A nanobody against a Cupriavidus DUF3077 domain-containing protein

The starting design is a 117-residue nanobody that lays its CDR2 and CDR3 against a helix and nearby loops of the target, a DUF3077 domain-containing protein from Cupriavidus. Every structure and binding outcome here is computed, and none comes from an experiment.

Target sequence: MTDIEHDDLFRRVGYYDFRAYTQRTSNGLNQGFVLVLHHMMLGTVQSVFRAGKPQAQSAIALAMALEKLQHLVAIAAEDDLPLGSGEQSI

Starting design: EVQLVESGGGLVQPGGSLTLSCAASGFTFSILGMAWYRQAPGKKRELVAYITSGGVTVYMKSVKGRFTISRDNAKNSVYLQMNSLRAEDTAVYYCAANDPDRSDFYWGQGTLVTVSS

The predicted pose of the binder on its target:
Amino acid sequence: MTDIEHDDLFRRVGYYDFRAYTQRTSNGLNQGFVLVLHHMMLGTVQSVFRAGKPQAQSAIALAMALEKLQHLVAIAAEDDLPLGSGEQSI
Amino acid sequence: EVQLVESGGGLVQPGGSLTLSCAASGFTFSILGMAWYRQAPGKKRELVAYITSGGVTVYMKSVKGRFTISRDNAKNSVYLQMNSLRAEDTAVYYCAANDPDRSDFYWGQGTLVTVSS
């Protein structure tokens, strides 16, 4: 098992791009996110998913973002993500 | 409902080794992130190690190179191999499960590790 690598933070599945990342919160914690780009003929739809709760350690927030990315990738590999519908459960 | 049961804690001398186990039930284990946390008396609970459903690991700095987290999805179990133990590793160790759709972790009851001569 290796630590998180830069290549682990990005995936492409069909017409989707996924990127895991973190941002510092206003109270000094770290929040994980997954950026999803759905490339369509007329343009790209962008969505951002929050991954878990903010964490004191940035490495953990990133691991939770990677976990969310892997979850979303698995869904996208079997079916389209409902990004334009306002769906929150993914 | 999810249940997490830790085992393997005990008394060990400095420099020794110990393996912690955590058995999970009541959910689909293979899609969850798993973690070990610890809490020493008078201190905040802190992450020790995290393993994603895909097997990617993260360690706190003070344990990296000494501790190894692993999982066995067939046994619904996560493990912490602790080597080169030090007095400062003394704590109650908690297994945790991260459900990507919840805002918090599921927690076990903890298992005590004491490192003392």

Numbering is sequential along each chain and follows no antibody scheme. Binder L47, Y50, V56, V58 and F105 cover the helix's hydrophobic face, made up of A59, I60, A63, M64 and L66. Binder G33 and S53 hydrogen-bond to target E67, while binder K64, D101 and D104 form salt bridges with target D3, K68 and K53, respectively. Each variant is made from the current lead, the best design so far.

The first variant is I51V, which shortens a CDR2 residue that has no lasting contact with the target. With I51V, the binder is expected to bind about as tightly, and the starting design remains the lead. The variant cannot be placed reliably on the target, so its contacts offer no explanation.

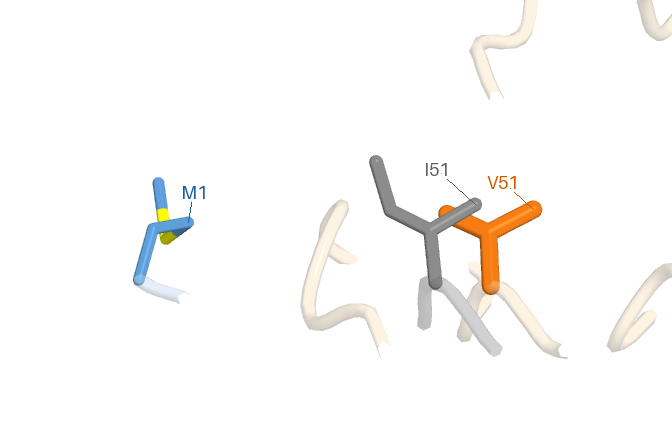
The I51V site and target M1, with the old side chain in gray, the new one in orange and the target in blue. Dashes in these pictures mark polar contacts in a single prediction; a bond that most other predictions lack is treated as absent in the text.

Y59L replaces a CDR2 tyrosine that only grazes target D3. Benchmarked against the current lead, the variant ranks far higher for predicted binding and takes its place. The pose shifts, and L59 makes a backbone hydrogen bond to D3. Binder L47 reaches target Q57, and binder T52 bonds to target E67 as the G33 and S53 backbones release it. Binder V56 leaves target I4. A smaller side chain may let this stretch of backbone approach the target's N-terminal segment.

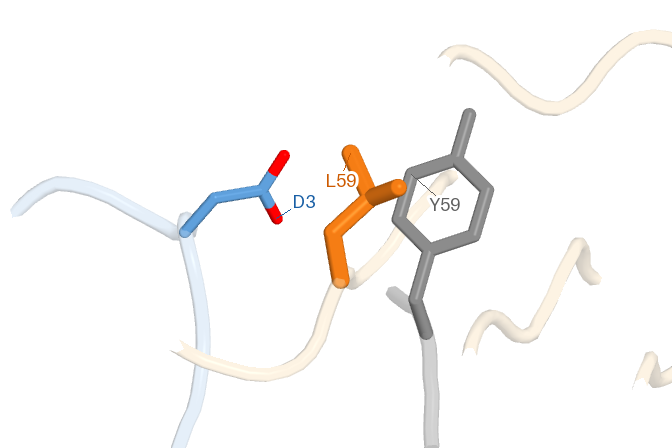
The Y59L change with target D3.

S53K puts lysine in place of a CDR2 serine that now only brushes target E67. Scoring S53K suggests much better binding, and the change is carried forward. The lysine itself has just as little contact with E67, and the gains lie elsewhere. The backbones of binder L59 and K61 pair with those of target D3 and M1, and binder M60 meets target T2, although binder V56 leaves target A63. Attraction between lysine and glutamate may favor this seating.

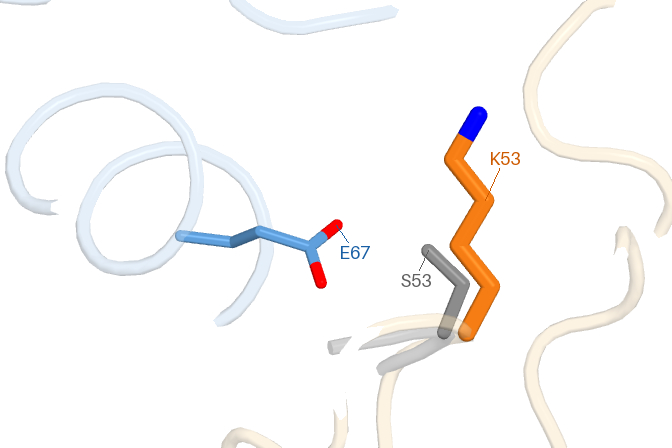
The S53K change with target E67.

S103N alters a CDR3 serine that hydrogen-bonds to the backbone of target P54. Modelled in complex with the target, the variant is seemingly a much weaker binder and is dropped. N103 finds no regular partner. Binder P100 gains contact with target M64, but binder L47 and V58 lose target I60 and T2, and binder L59 loses its backbone pairing with target D3. The larger side chain may unsettle the whole interface in this version of the loop.

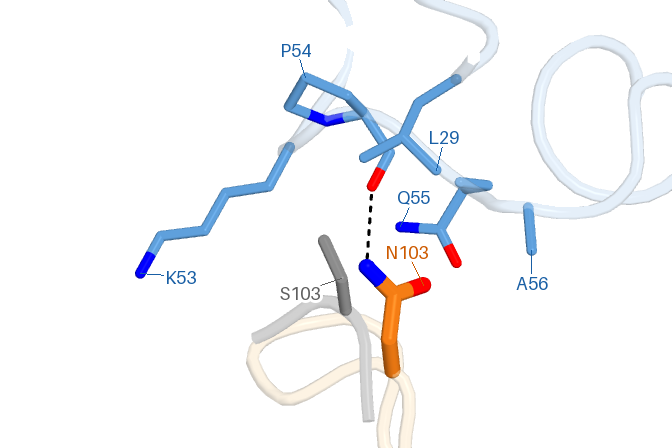
The S103N change with target L29, K53, P54, Q55 and A56.

Y50N exchanges a CDR2 tyrosine resting against target I60 for a small amide. Scoring against the target places it far below the current lead for predicted binding, so Y50 stays. No dependable pose emerges. Asparagine is probably too short and polar to cover the hydrophobic helix face as the ring does.

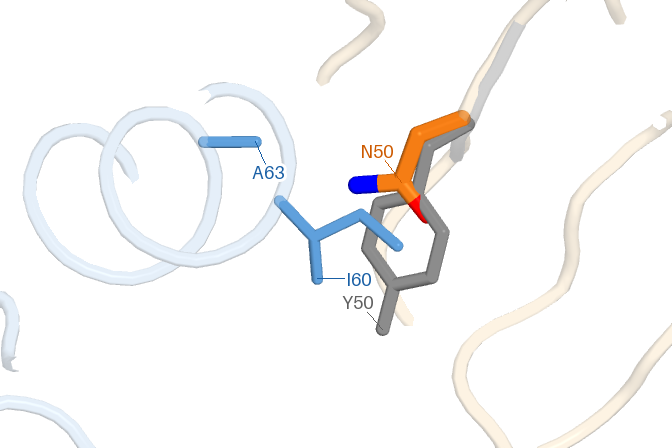
The Y50N variant laid onto the earlier design's pose, with target I60 and A63.

S103E puts an acidic side chain in place of the serine bonded to target P54. As a result, predicted affinity roughly holds, and the lead is unchanged. E103 makes no persistent contact with the target. The serine's hydrogen bond thus appears dispensable, and its loss alone is unlikely to explain the S103N result.

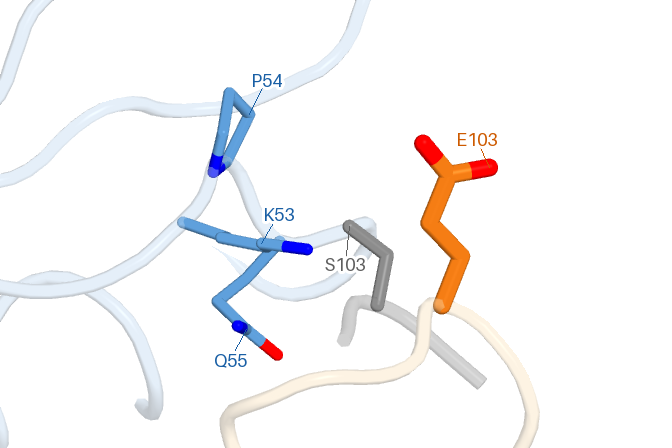
The S103E change with target K53, P54 and Q55.

K53H replaces the binder lysine at the fringe of target E67. With K53H, the binder is expected to bind about as tightly, and lysine is retained. Histidine forms a hydrogen bond to E67, which may make up for its weaker positive charge.

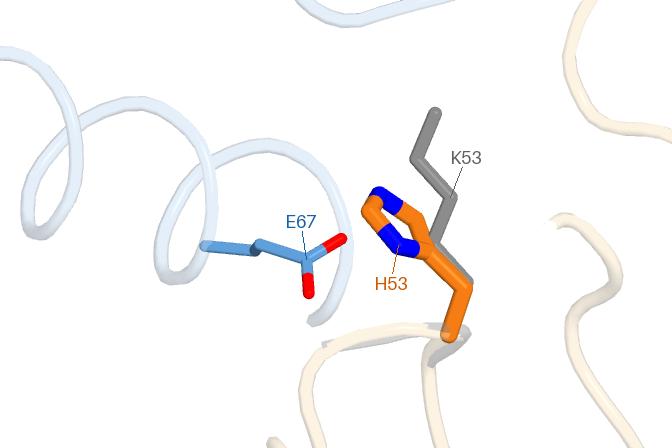
The K53H change with target E67.

L59Y restores tyrosine where leucine lies against target D3 and pairs with its backbone. Compared with the current lead, the variant ranks lower for predicted binding and is set aside. Y59 only skims target T2 and D3. Binder V56 regains target A63, but binder M60 loses T2, and the salt bridge from binder K64 to target E5 breaks. The bulky ring probably hinders close pairing with the N-terminal segment.

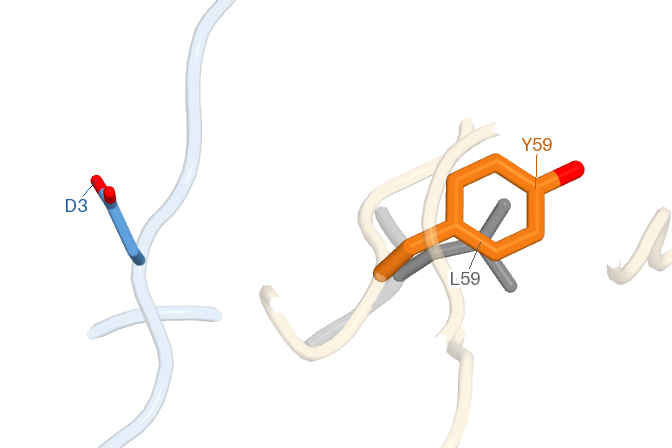
The L59Y change with target D3.

S30P/G54S/N98H/P100Y spans all three CDRs. Beforehand, binder S30 has no consistent target contact, the G54 backbone bonds to target E67, N98 bonds to target Q55, and P100 pairs backbones with target K53. Scoring the combination suggests better binding, and it becomes the current lead. P30 stays out of the interface, while S54 adds packing and further hydrogen bonding at E67. H98 trades Q55 for target M64. Y100 keeps the backbone pairing, leans on M64 and E67, and bonds to E67. Covering the methionine and giving the glutamate more donors could both help, but no single change can be credited from this variant.

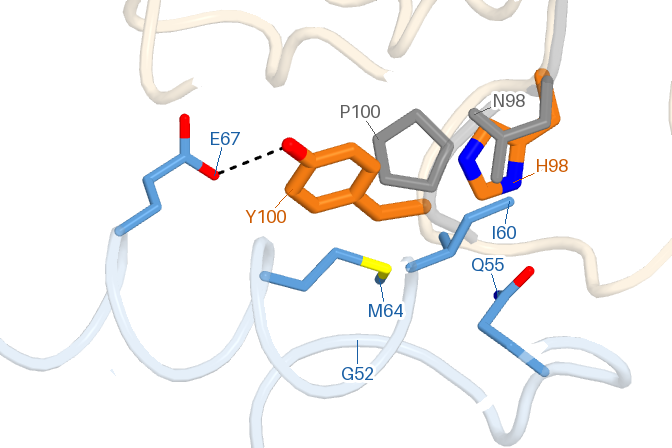
The P100Y and N98H changes with target G52, Q55, I60, M64 and E67.

S103N is next made in this lead, where the serine still bonds to the backbone of target P54. In the modelled complex, the variant is seemingly a stronger binder, and the change is kept. N103 preserves the P54 bond, adds one to target Q55 and lies against target K53, while binder Y50 loses target A63. The same change was strongly unfavorable earlier. The remodelled CDR3 may position the amide differently, or replacing binder N98 may have freed Q55 for it.

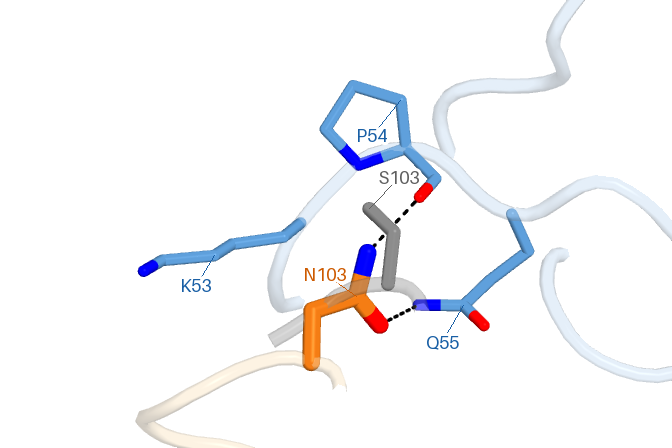
The S103N change with target K53, P54 and Q55.

V58T/L59W/Y100F/F105K alters both CDR2 and CDR3. Binder V58 nestles among target T2, I4, A59 and A63, and L59 pairs with target D3. Binder Y100 touches target M64 and bonds to E67, and F105 covers target I60. Scoring places this variant far below the current lead for predicted binding, and none of its changes is kept. Its placement on the target is uncertain. Polar groups at hydrophobic sites, a large ring at 59 and the missing tyrosine hydroxyl are all plausible causes that cannot be separated here.

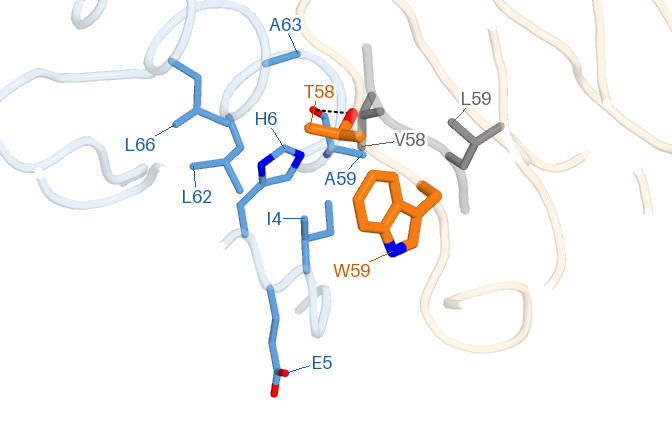
The V58T and L59W changes with target I4, E5, H6, A59, L62, A63 and L66.

K53N replaces the binder lysine, which now makes a backbone hydrogen bond to target E67. As a result, predicted affinity decreases, and lysine stays. N53 has only marginal contact with E67. Together with the serine and histidine results, this suggests a preference for a larger side chain able to carry positive charge.

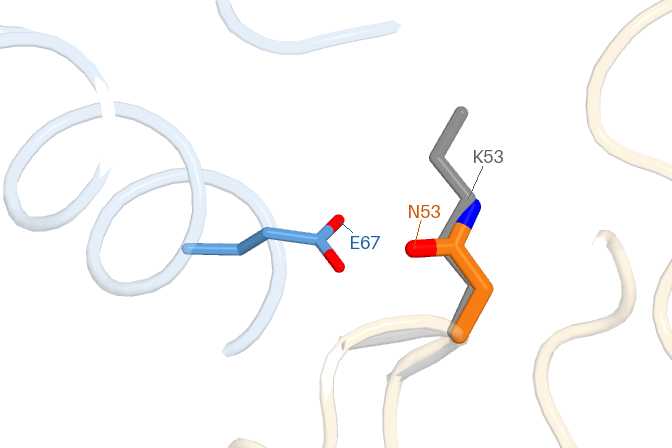
The K53N change with target E67.

H98N returns the CDR3 histidine lying against target M64 to the original asparagine. With H98N, the binder is expected to bind less tightly, so the lead stands. N98 makes only glancing contact with target Q55 and M64, and binder K53 loses its backbone bond to target E67. This reversal isolates position 98 and shows that histidine contributes in the current lead, probably by laying its ring on the methionine.

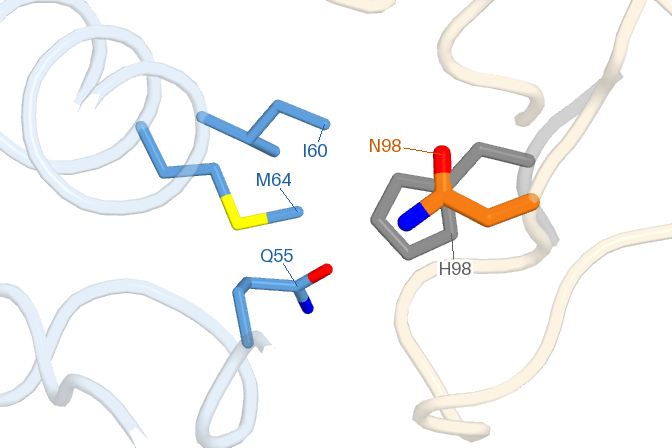
The H98N change with target Q55, I60 and M64.

H98Q puts a longer amide in place of the same histidine on target M64. Benchmarked against the current lead, it ranks lower for predicted binding and is not adopted. Q98 hydrogen-bonds to target Q55, but the M64 contact goes, as does the backbone bond from binder K53 to target E67. A polar bond seems a poor substitute for ring packing here.

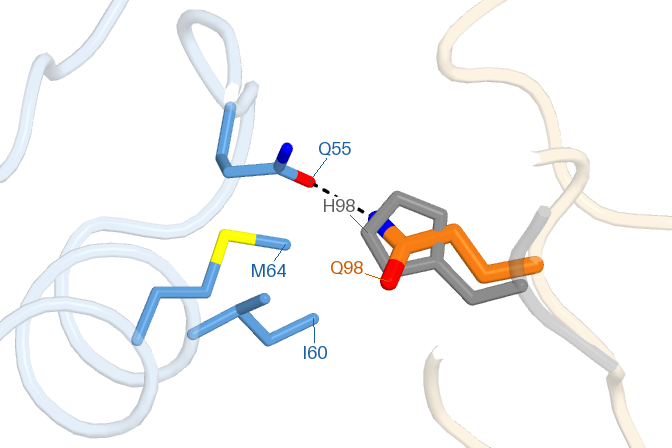
The H98Q change with target Q55, I60 and M64.

L59V trims the CDR2 leucine that touches target D3 and pairs with its backbone. Scoring L59V suggests essentially unchanged binding, and leucine is retained. Valine reproduces the same contacts. The hydrogen bonds come from the binder's backbone, which probably explains why either aliphatic side chain serves.

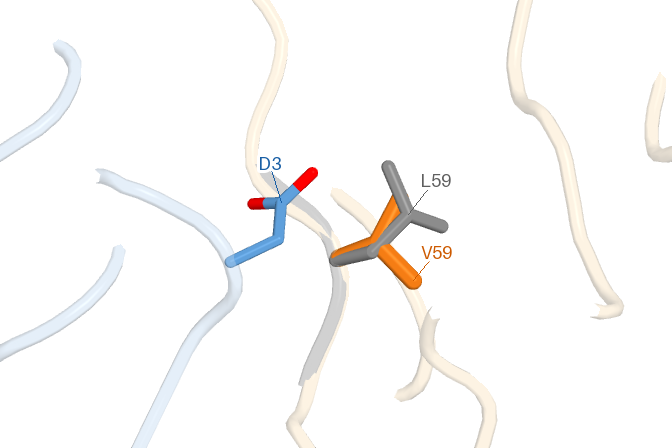
The L59V change with target D3.

H98R introduces a long, charged side chain where histidine meets target M64. Modelled with the target, the variant is seemingly a much weaker binder and is discarded. It has no trustworthy pose to interpret, though arginine may be too long or too strongly charged for a site beside the hydrophobic helix face.

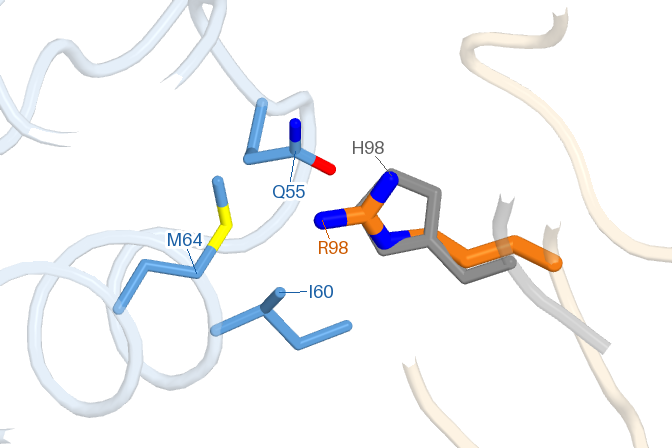
The H98R change with target Q55, I60 and M64.

The best design overall carries S30P/S53K/G54S/Y59L/N98H/P100Y/S103N. It ranks far above the starting design for predicted binding, and its interface is modelled with confidence.

Final design: EVQLVESGGGLVQPGGSLTLSCAASGFTFPILGMAWYRQAPGKKRELVAYITKSGVTVLMKSVKGRFTISRDNAKNSVYLQMNSLRAEDTAVYYCAAHDYDRNDFYWGQGTLVTVSS

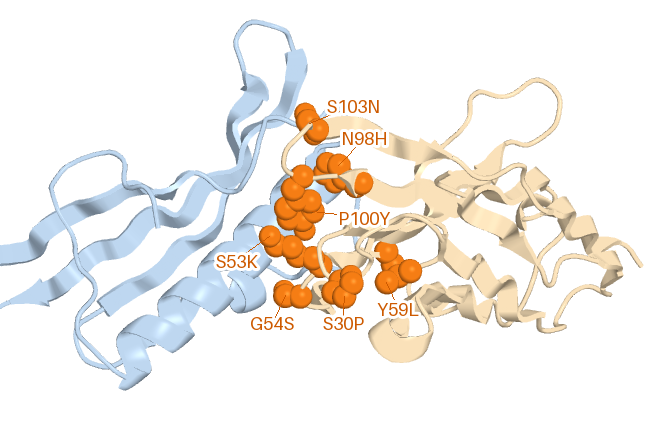
The whole final complex, with the target in pale blue, the binder in pale orange and side chains that differ from the start as orange spheres.

The predictions favor a binder that covers the target helix with hydrophobic and aromatic side chains. Binder L47, Y50 and F105 sit on target I60, binder V58 on target A59 and A63, and binder H98 and Y100 on target M64. Around target E67, they favor hydrogen-bond donors, supplied by binder T52, S54 and Y100, with lysine or histidine at binder position 53.

At one edge of the interface, leucine or valine at binder position 59 suits backbone pairing with the target's N-terminal segment, supported by binder M60, K61 and K64. At the other, binder N103 engages the target loop from K53 to Q55, but it is favored only in the design that already carries S30P/G54S/N98H/P100Y. The predictions argue against asparagine at binder position 50, serine or asparagine at 53, tyrosine at 59, an amide or arginine at 98, and V58T/L59W/Y100F/F105K as a set.